Designing a nanobody against bacterial thioredoxin

The target, bacterial thioredoxin: MGNFATDVTDAAFESNVLGSDKPVLVDFWAEWCGPCRMIAPSVEAVAEEFKGRASFYKMNVDENPVVPDKFGIRGIPTLILFKGGVEQERIVGAVSREAIAKVVGKYAGTAEAAA

The starting nanobody: QVQLQESGGGLEQPGGSLRLSCATSGVFGSVYYWGWYRQAPGKQRELVATFLEDRPLKYADFVEGRFTISRDNAKNTVYLQMNGLRPEDTAVYYCHAGSEEREEPIFALYWGQGTQVTVSS

Modelled complex:
């Protein structure tokens, strides 16, 4: 299969991220950002681990300036966990796979327990 | 404190030209990514042109070859040469930059306050 974390645009953000009935992790990044590329495999691994329990997107901040500004993204990489259309938690900077999985697990585990 | 200062906006006739400048100051790392974005009344901000390291990276489709992004030799000022101006180019134009943070493995993102470009109809 392809990527488990898929691209999202300013135009699709409301419906795909804020409108989701699952927790959603969004990875804010740019191609010129080395640390962003360093964590990309970890984001993919967590996305695969939580497939079906949470959704994962990547947003290129150069091509999509509206949403990053709205959420006050002042540094990249930044990961934001959304649930119920609301930002729940964010991680700024390059972090480990385990740290990403912990954040996602808080919200997917809580919401997923009913399934 | 990093600051971005745009200048060169103003009122112009259709078919005319303007040159926007964006100067950076207070940068602790290397600024090697720049962008020009614009926001017309009632519209969302959109990419116009970007520059990475030593060369232009991308132009929006609506530019249609009319605008050119460039940088000075000192690497602290980026320009947008705007030719063939049209009324639909009327917008506030924002400078955008990305630079390394000295103390963190992150890249900081900066915006200027914008410069108005108005093309009469």

The site took in the target's Trp32, Cys33 and Pro35, a stretch from Val61 to Val66, and the segments Ile73 to Pro77 and Val92 to Ala94. The nanobody's CDR3 lay along the last two segments, with Phe107 and Leu109 forming backbone hydrogen bonds to the target's Ile76 and Arg74. CDR1 and CDR2 reached Trp32 and its acidic neighbours, while the framework covered Pro65 and Val66.

All structures and binding effects here were computed, not measured. Residues are numbered sequentially along each chain, without an antibody numbering scheme, and every mutation is in the binder.

Round 1. With the starting design as the running best, predicted affinity following Y33N was maintained. In CDR1, Tyr33 had rested against the target's Trp32 and hydrogen-bonded to Asp62. Asparagine kept only the Trp32 contact, suggesting that the bond was dispensable. The mutation was not retained.

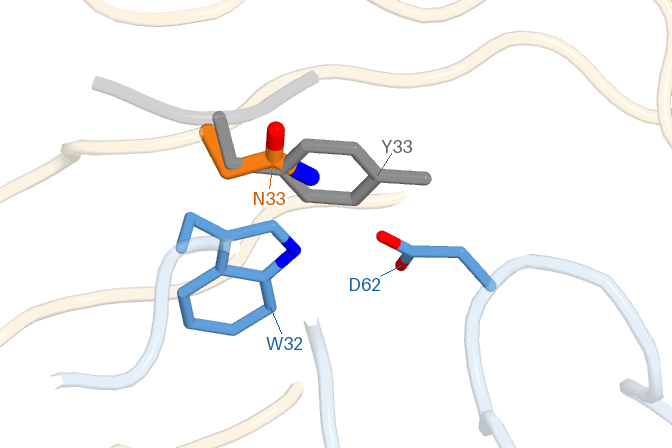
Y33N beside the target's Trp32 and Asp62, with the old side chain gray, the new one orange and target residues blue. These views use one predicted model apiece and draw its polar contacts as dashes; the text goes by what most predictions agree on, which may be fewer bonds.

Round 2. It seemed that Y32F left predicted affinity where it was. The binder's Tyr32, in CDR1, had only grazed the target's Trp32, and phenylalanine made no lasting contact. Elsewhere, the binder's Pro105 gained a backbone hydrogen bond to Ala94, without evident benefit. Tyrosine stayed.

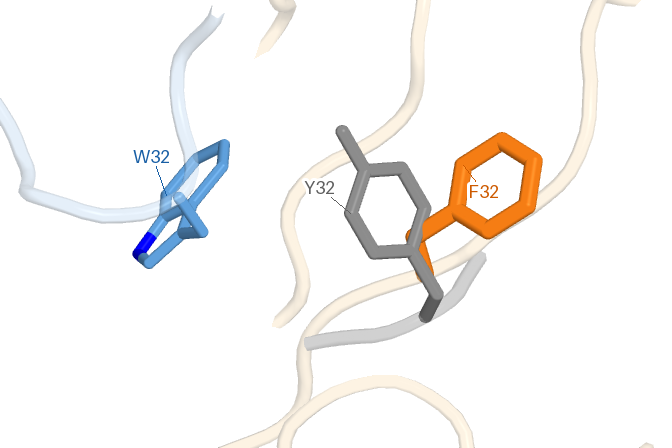
Y32F with the target's Trp32.

Round 3. If tested, G98L, I106V and F107L together would be expected to come out behind the running best. In CDR3, Leu98 only brushed the target, and Val106 kept Ile76 but lost Val92 and Gly93. Leu107 preserved the backbone bond and the Cys33 contact but gave up Trp32 and Pro35. Thinner nonpolar coverage may have contributed, though no single mutation could be blamed.

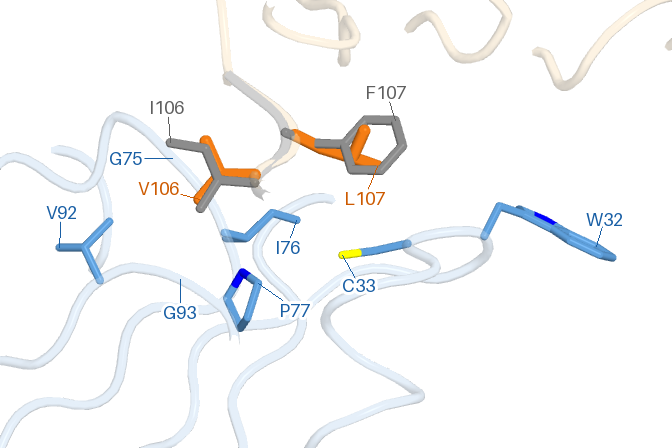
F107L and I106V among the target's Trp32, Cys33, Ile76, Val92 and Gly93.

Round 4. Following H96N, I106P and L109Q, predicted affinity fell far below that of the running best. No reliable binding arrangement emerged. His96 had made no stable contact, but Ile106 and Leu109 had both covered the target's Ile76. Proline restricts the backbone and glutamine is polar, so either could have unsettled this part of CDR3.

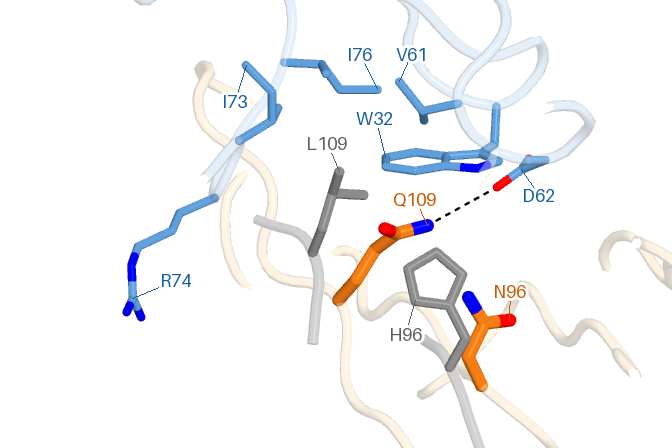
L109Q and H96N with the target's Trp32, Asp62, Arg74 and Ile76.

Round 5. L109Y appeared to leave predicted affinity lower. Leucine had nestled against the target's Trp32, Arg74 and Ile76. Tyrosine kept its hold on Arg74, reached Val61 and hydrogen-bonded to the backbone of Ile73, but lost Trp32 and Ile76. The new bond apparently could not compensate for a ring that fitted less well than leucine.

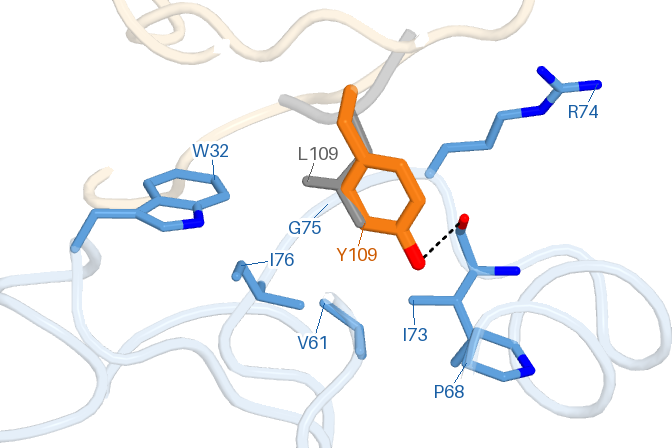
L109Y among the target's Trp32, Val61, Ile73, Arg74 and Ile76.

Round 6. In a test, L52K, G98L and I106S would be expected to finish far behind the running best. The complex could not be modelled with confidence. Leu52 in CDR2 had touched the target's Trp32, and Ile106 had covered Ile76, Val92 and Gly93. Charged and polar replacements plausibly suited these nonpolar surfaces poorly, though the added bulk at 98 might also have mattered.

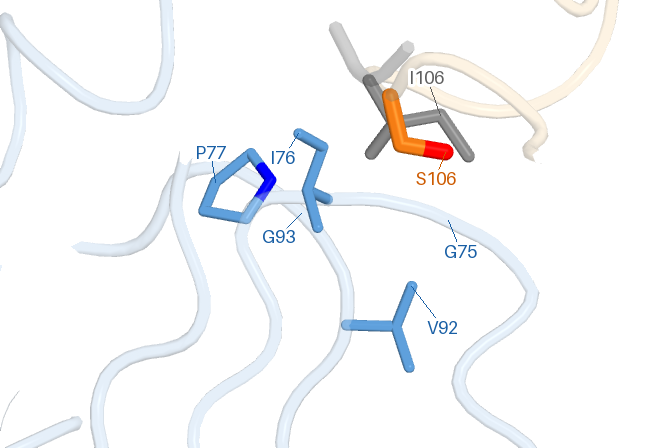
I106S beside the target's Ile76, Val92 and Gly93.

Round 7. Predicted affinity following F28D, S30R and I106L was maintained relative to the running best. Neither CDR1 position engaged the target steadily, before or after. Leu106 kept the contacts of isoleucine and added Gly75, so leucine seemed acceptable there. The binder also gained the Pro105 backbone bond to Ala94 and lost its Trp111 contact with Pro65. Nothing was carried forward.

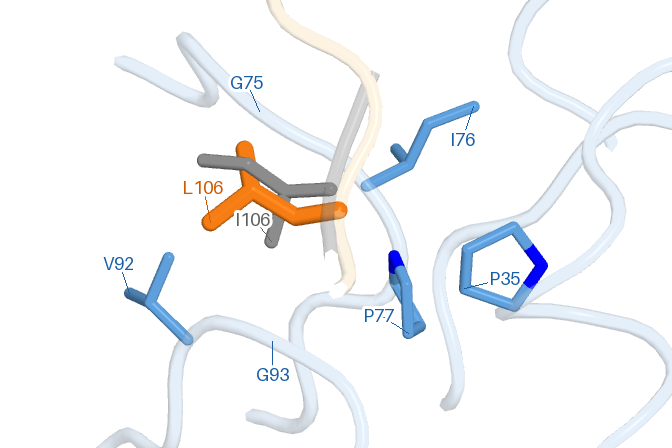
I106L beside the target's Gly75, Ile76, Val92 and Gly93.

Round 8. It seemed that Y32F, I106K and L109I left predicted affinity lower. Phe32 now leaned on the target's Trp32, Ile109 kept the contacts of leucine and added Ile73, and the bond from Pro105 to Ala94 reappeared. Lys106, however, merely skimmed the patch that isoleucine had covered. A charge on that nonpolar surface was a plausible cause, but it was not isolated.

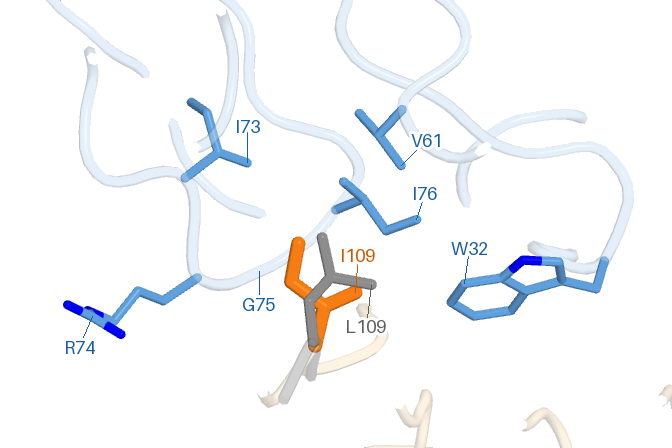
L109I among the target's Trp32, Ile73, Arg74 and Ile76.

Round 9. Tested alone, G98L would be expected to trail the running best. Gly98 had scarcely reached the target's Trp32. Leucine made firm contact with it, while the binder's Leu109 lost Trp32 and picked up Gly75. The large side chain may have crowded this space, which could also have contributed in rounds 3 and 6.

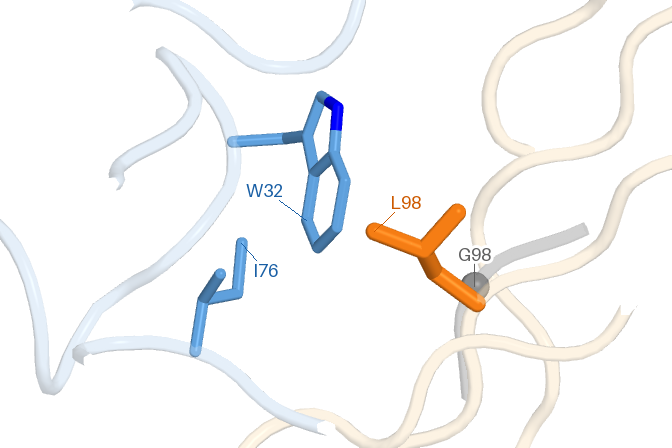
G98L with the target's Trp32 and Ile76.

Round 10. Against the running best, predicted affinity following Y32L held steady. Leucine lost the faint contact with the target's Trp32, as phenylalanine had in round 2. The binder's aromatic ring here seemed to contribute little, and the starting design remained the running best.

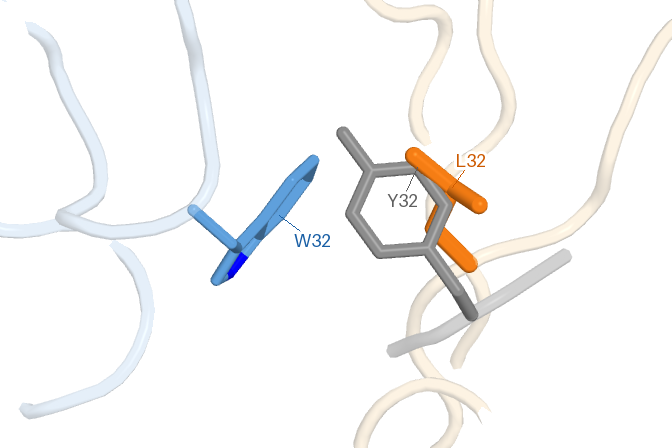
Y32L with the target's Trp32.

Round 11. G98A appeared to leave predicted affinity higher. Alanine settled against the target's Trp32, and the binder's Tyr32 also closed in on it. Leu109 lost Trp32, as in round 9, so that loss alone could not explain the earlier decline. Probably a methyl group filled a gap too small for leucine. This design became the running best.

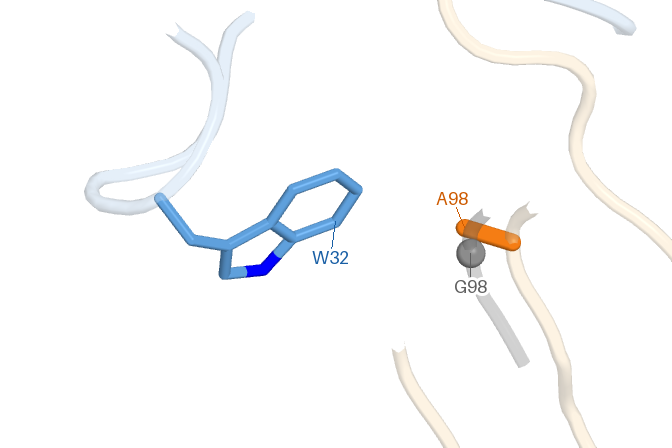
G98A beside the target's Trp32.

Round 12. If tested, E101D, P105N and I106L should come out ahead of the running best, according to the prediction. Position 101 stayed clear of the target. Pro105 had touched Pro35 and Ala94, whereas Asn105 lay against Ala94 and formed a backbone bond with it. Leu106 exchanged Ile76 for Val92 while keeping Gly93, and Trp111 lost Pro65. Since the Ala94 bond had appeared before without a gain, the contacts did not clearly explain the result. All three mutations were carried forward.

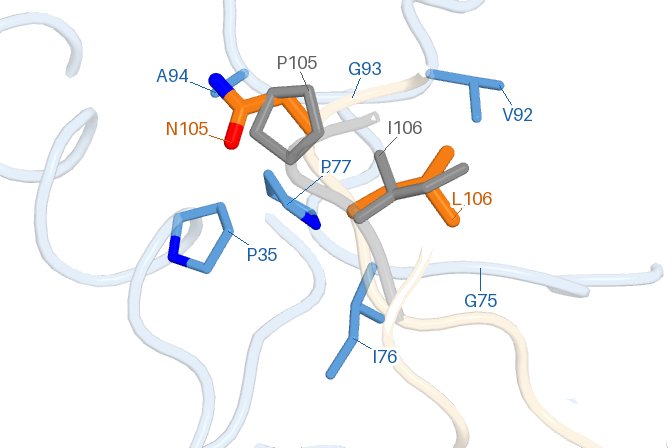
I106L and P105N beside the target's Pro35, Ile76, Val92, Gly93 and Ala94.

Round 13. Following L52D, L106P and L109A, predicted affinity dropped steeply from the running best. The binder had no dependable placement. Leucines that had met the target's Trp32, Val92 and Ile76 gave way to a charge, a rigid ring and a methyl group, respectively. Loss of nonpolar contact was a likely cause, though the individual shares were unknown.

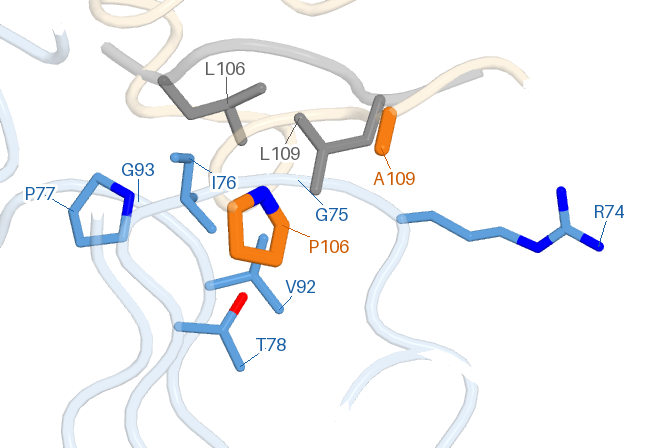
L106P and L109A, laid onto the earlier design's pose, with the target's Arg74, Ile76, Val92 and Gly93.

Round 14. It seemed that Y33A, L52P and R55F left predicted affinity higher. Ala33 and Pro52 both stayed against the target's Trp32, although the hydrogen bond from position 33 to Asp62 disappeared. In CDR2, Arg55 had made no stable contact, whereas Phe55 joined the group around Trp32. The binder's Thr50 replaced Leu47 against Asp62, and Trp111 regained Pro65. A fuller nonpolar enclosure of the tryptophan may explain the gain, which belonged to the whole set. This became the running best.

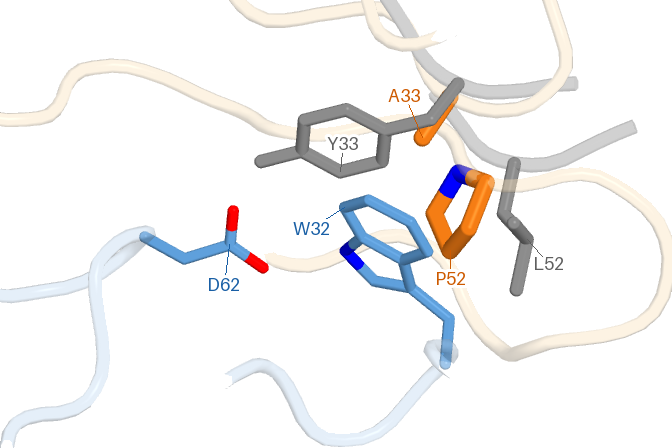
Y33A and L52P beside the target's Trp32 and Asp62.

Round 15. Put to a test, P52L, F55Q and K58R would be expected to fall far behind the running best. Leu52 still touched the target's Trp32, but Gln55 did not. Lys58 in CDR2 had by now formed salt bridges with both Glu31 and Glu63, and arginine kept only Glu63. The binder's Thr50 also lost Asp62, and Asn105 lost a Pro35 contact. Both the missing ring and the missing salt bridge may have mattered.

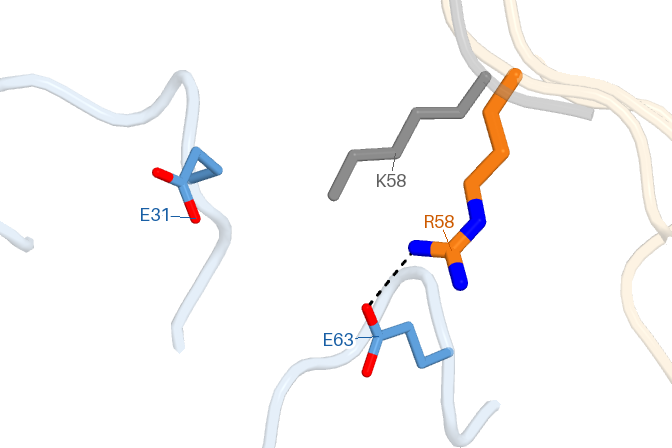
K58R with the target's Glu31 and Glu63.

Round 16. With the running best as reference, predicted affinity following N105E, L106N and L109F decreased. Glu105 lost the backbone bond to the target's Ala94, and both it and Asn106 made only glancing contacts. Phe109 kept the contacts of leucine and added Val61. Polar groups may have suited the surface around Gly93 and Ala94 poorly, but a cost from the ring could not be excluded.

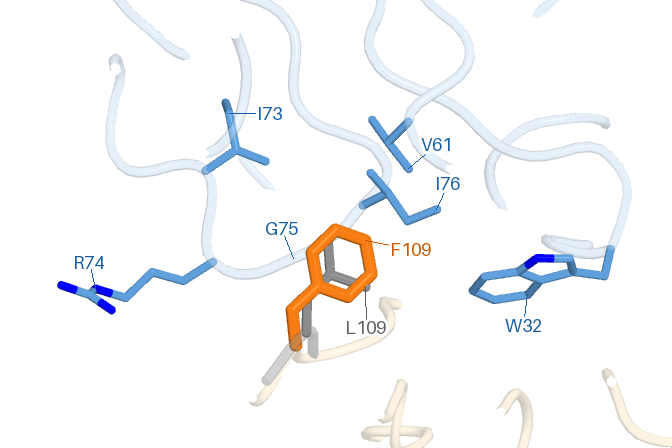
L109F among the target's Val61, Arg74, Gly75 and Ile76.

Round 17. L109Y, made on the current running best, appeared to leave predicted affinity far lower. Tyrosine kept the target's Arg74 and Ile76, including the backbone bond, and added Trp32 and Val61 while losing Gly75. These contacts did not explain so large a fall. Together with round 5, the result suggested that this position accommodated a bulky, hydroxyl-bearing ring poorly.

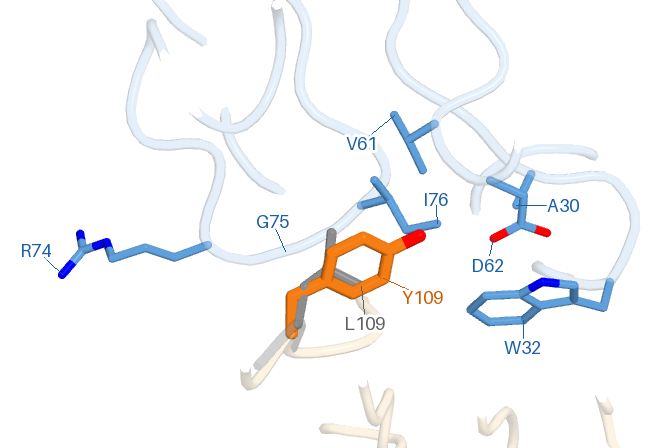
L109Y among the target's Trp32, Val61, Arg74, Gly75 and Ile76.

The best design overall came from round 14 and carried Y33A, L52P, R55F, G98A, E101D, P105N and I106L. Its interface was modelled with confidence, and its predicted binding was far better than that of the starting design.

Its sequence: QVQLQESGGGLEQPGGSLRLSCATSGVFGSVYAWGWYRQAPGKQRELVATFPEDFPLKYADFVEGRFTISRDNAKNTVYLQMNGLRPEDTAVYYCHAASEDREENLFALYWGQGTQVTVSS

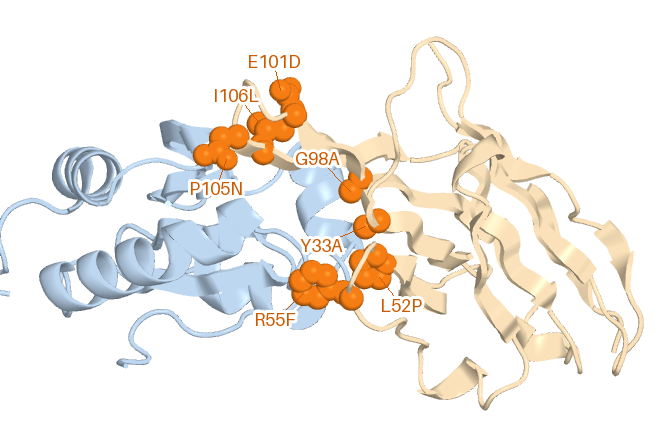
The final complex, with the target pale blue, the binder pale orange and side chains that differ from the start as orange spheres.

The predictions favored a close, largely nonpolar enclosure of the target's Trp32, supplied by the binder's Tyr32, Ala33, Pro52, Phe55, Ala98 and Phe107. Position 98 gave the clearest lesson on size, with alanine preferred to glycine and leucine worse than either. Positions 32 and 33 were more forgiving.

They also favored a CDR3 whose backbone at 105, 107 and 109 bonded to the target's Ala94, Ile76 and Arg74. The best-supported side chains were leucine or isoleucine at 106, phenylalanine at 107 and leucine at 109. Around this core, Lys58 paired with the target's Glu31 and Glu63, and the framework's Tyr37, Gln44, Arg45 and Trp111 covered the surface from Asp62 to Val66.

The clearest things to avoid, by these predictions, were leucine at 98 and tyrosine at 109. Charged residues at 52, proline or polar residues at 106, small or polar residues at 109, and the joint loss of Pro52, Phe55 and Lys58 also looked unfavorable, though each was seen only in combined mutations.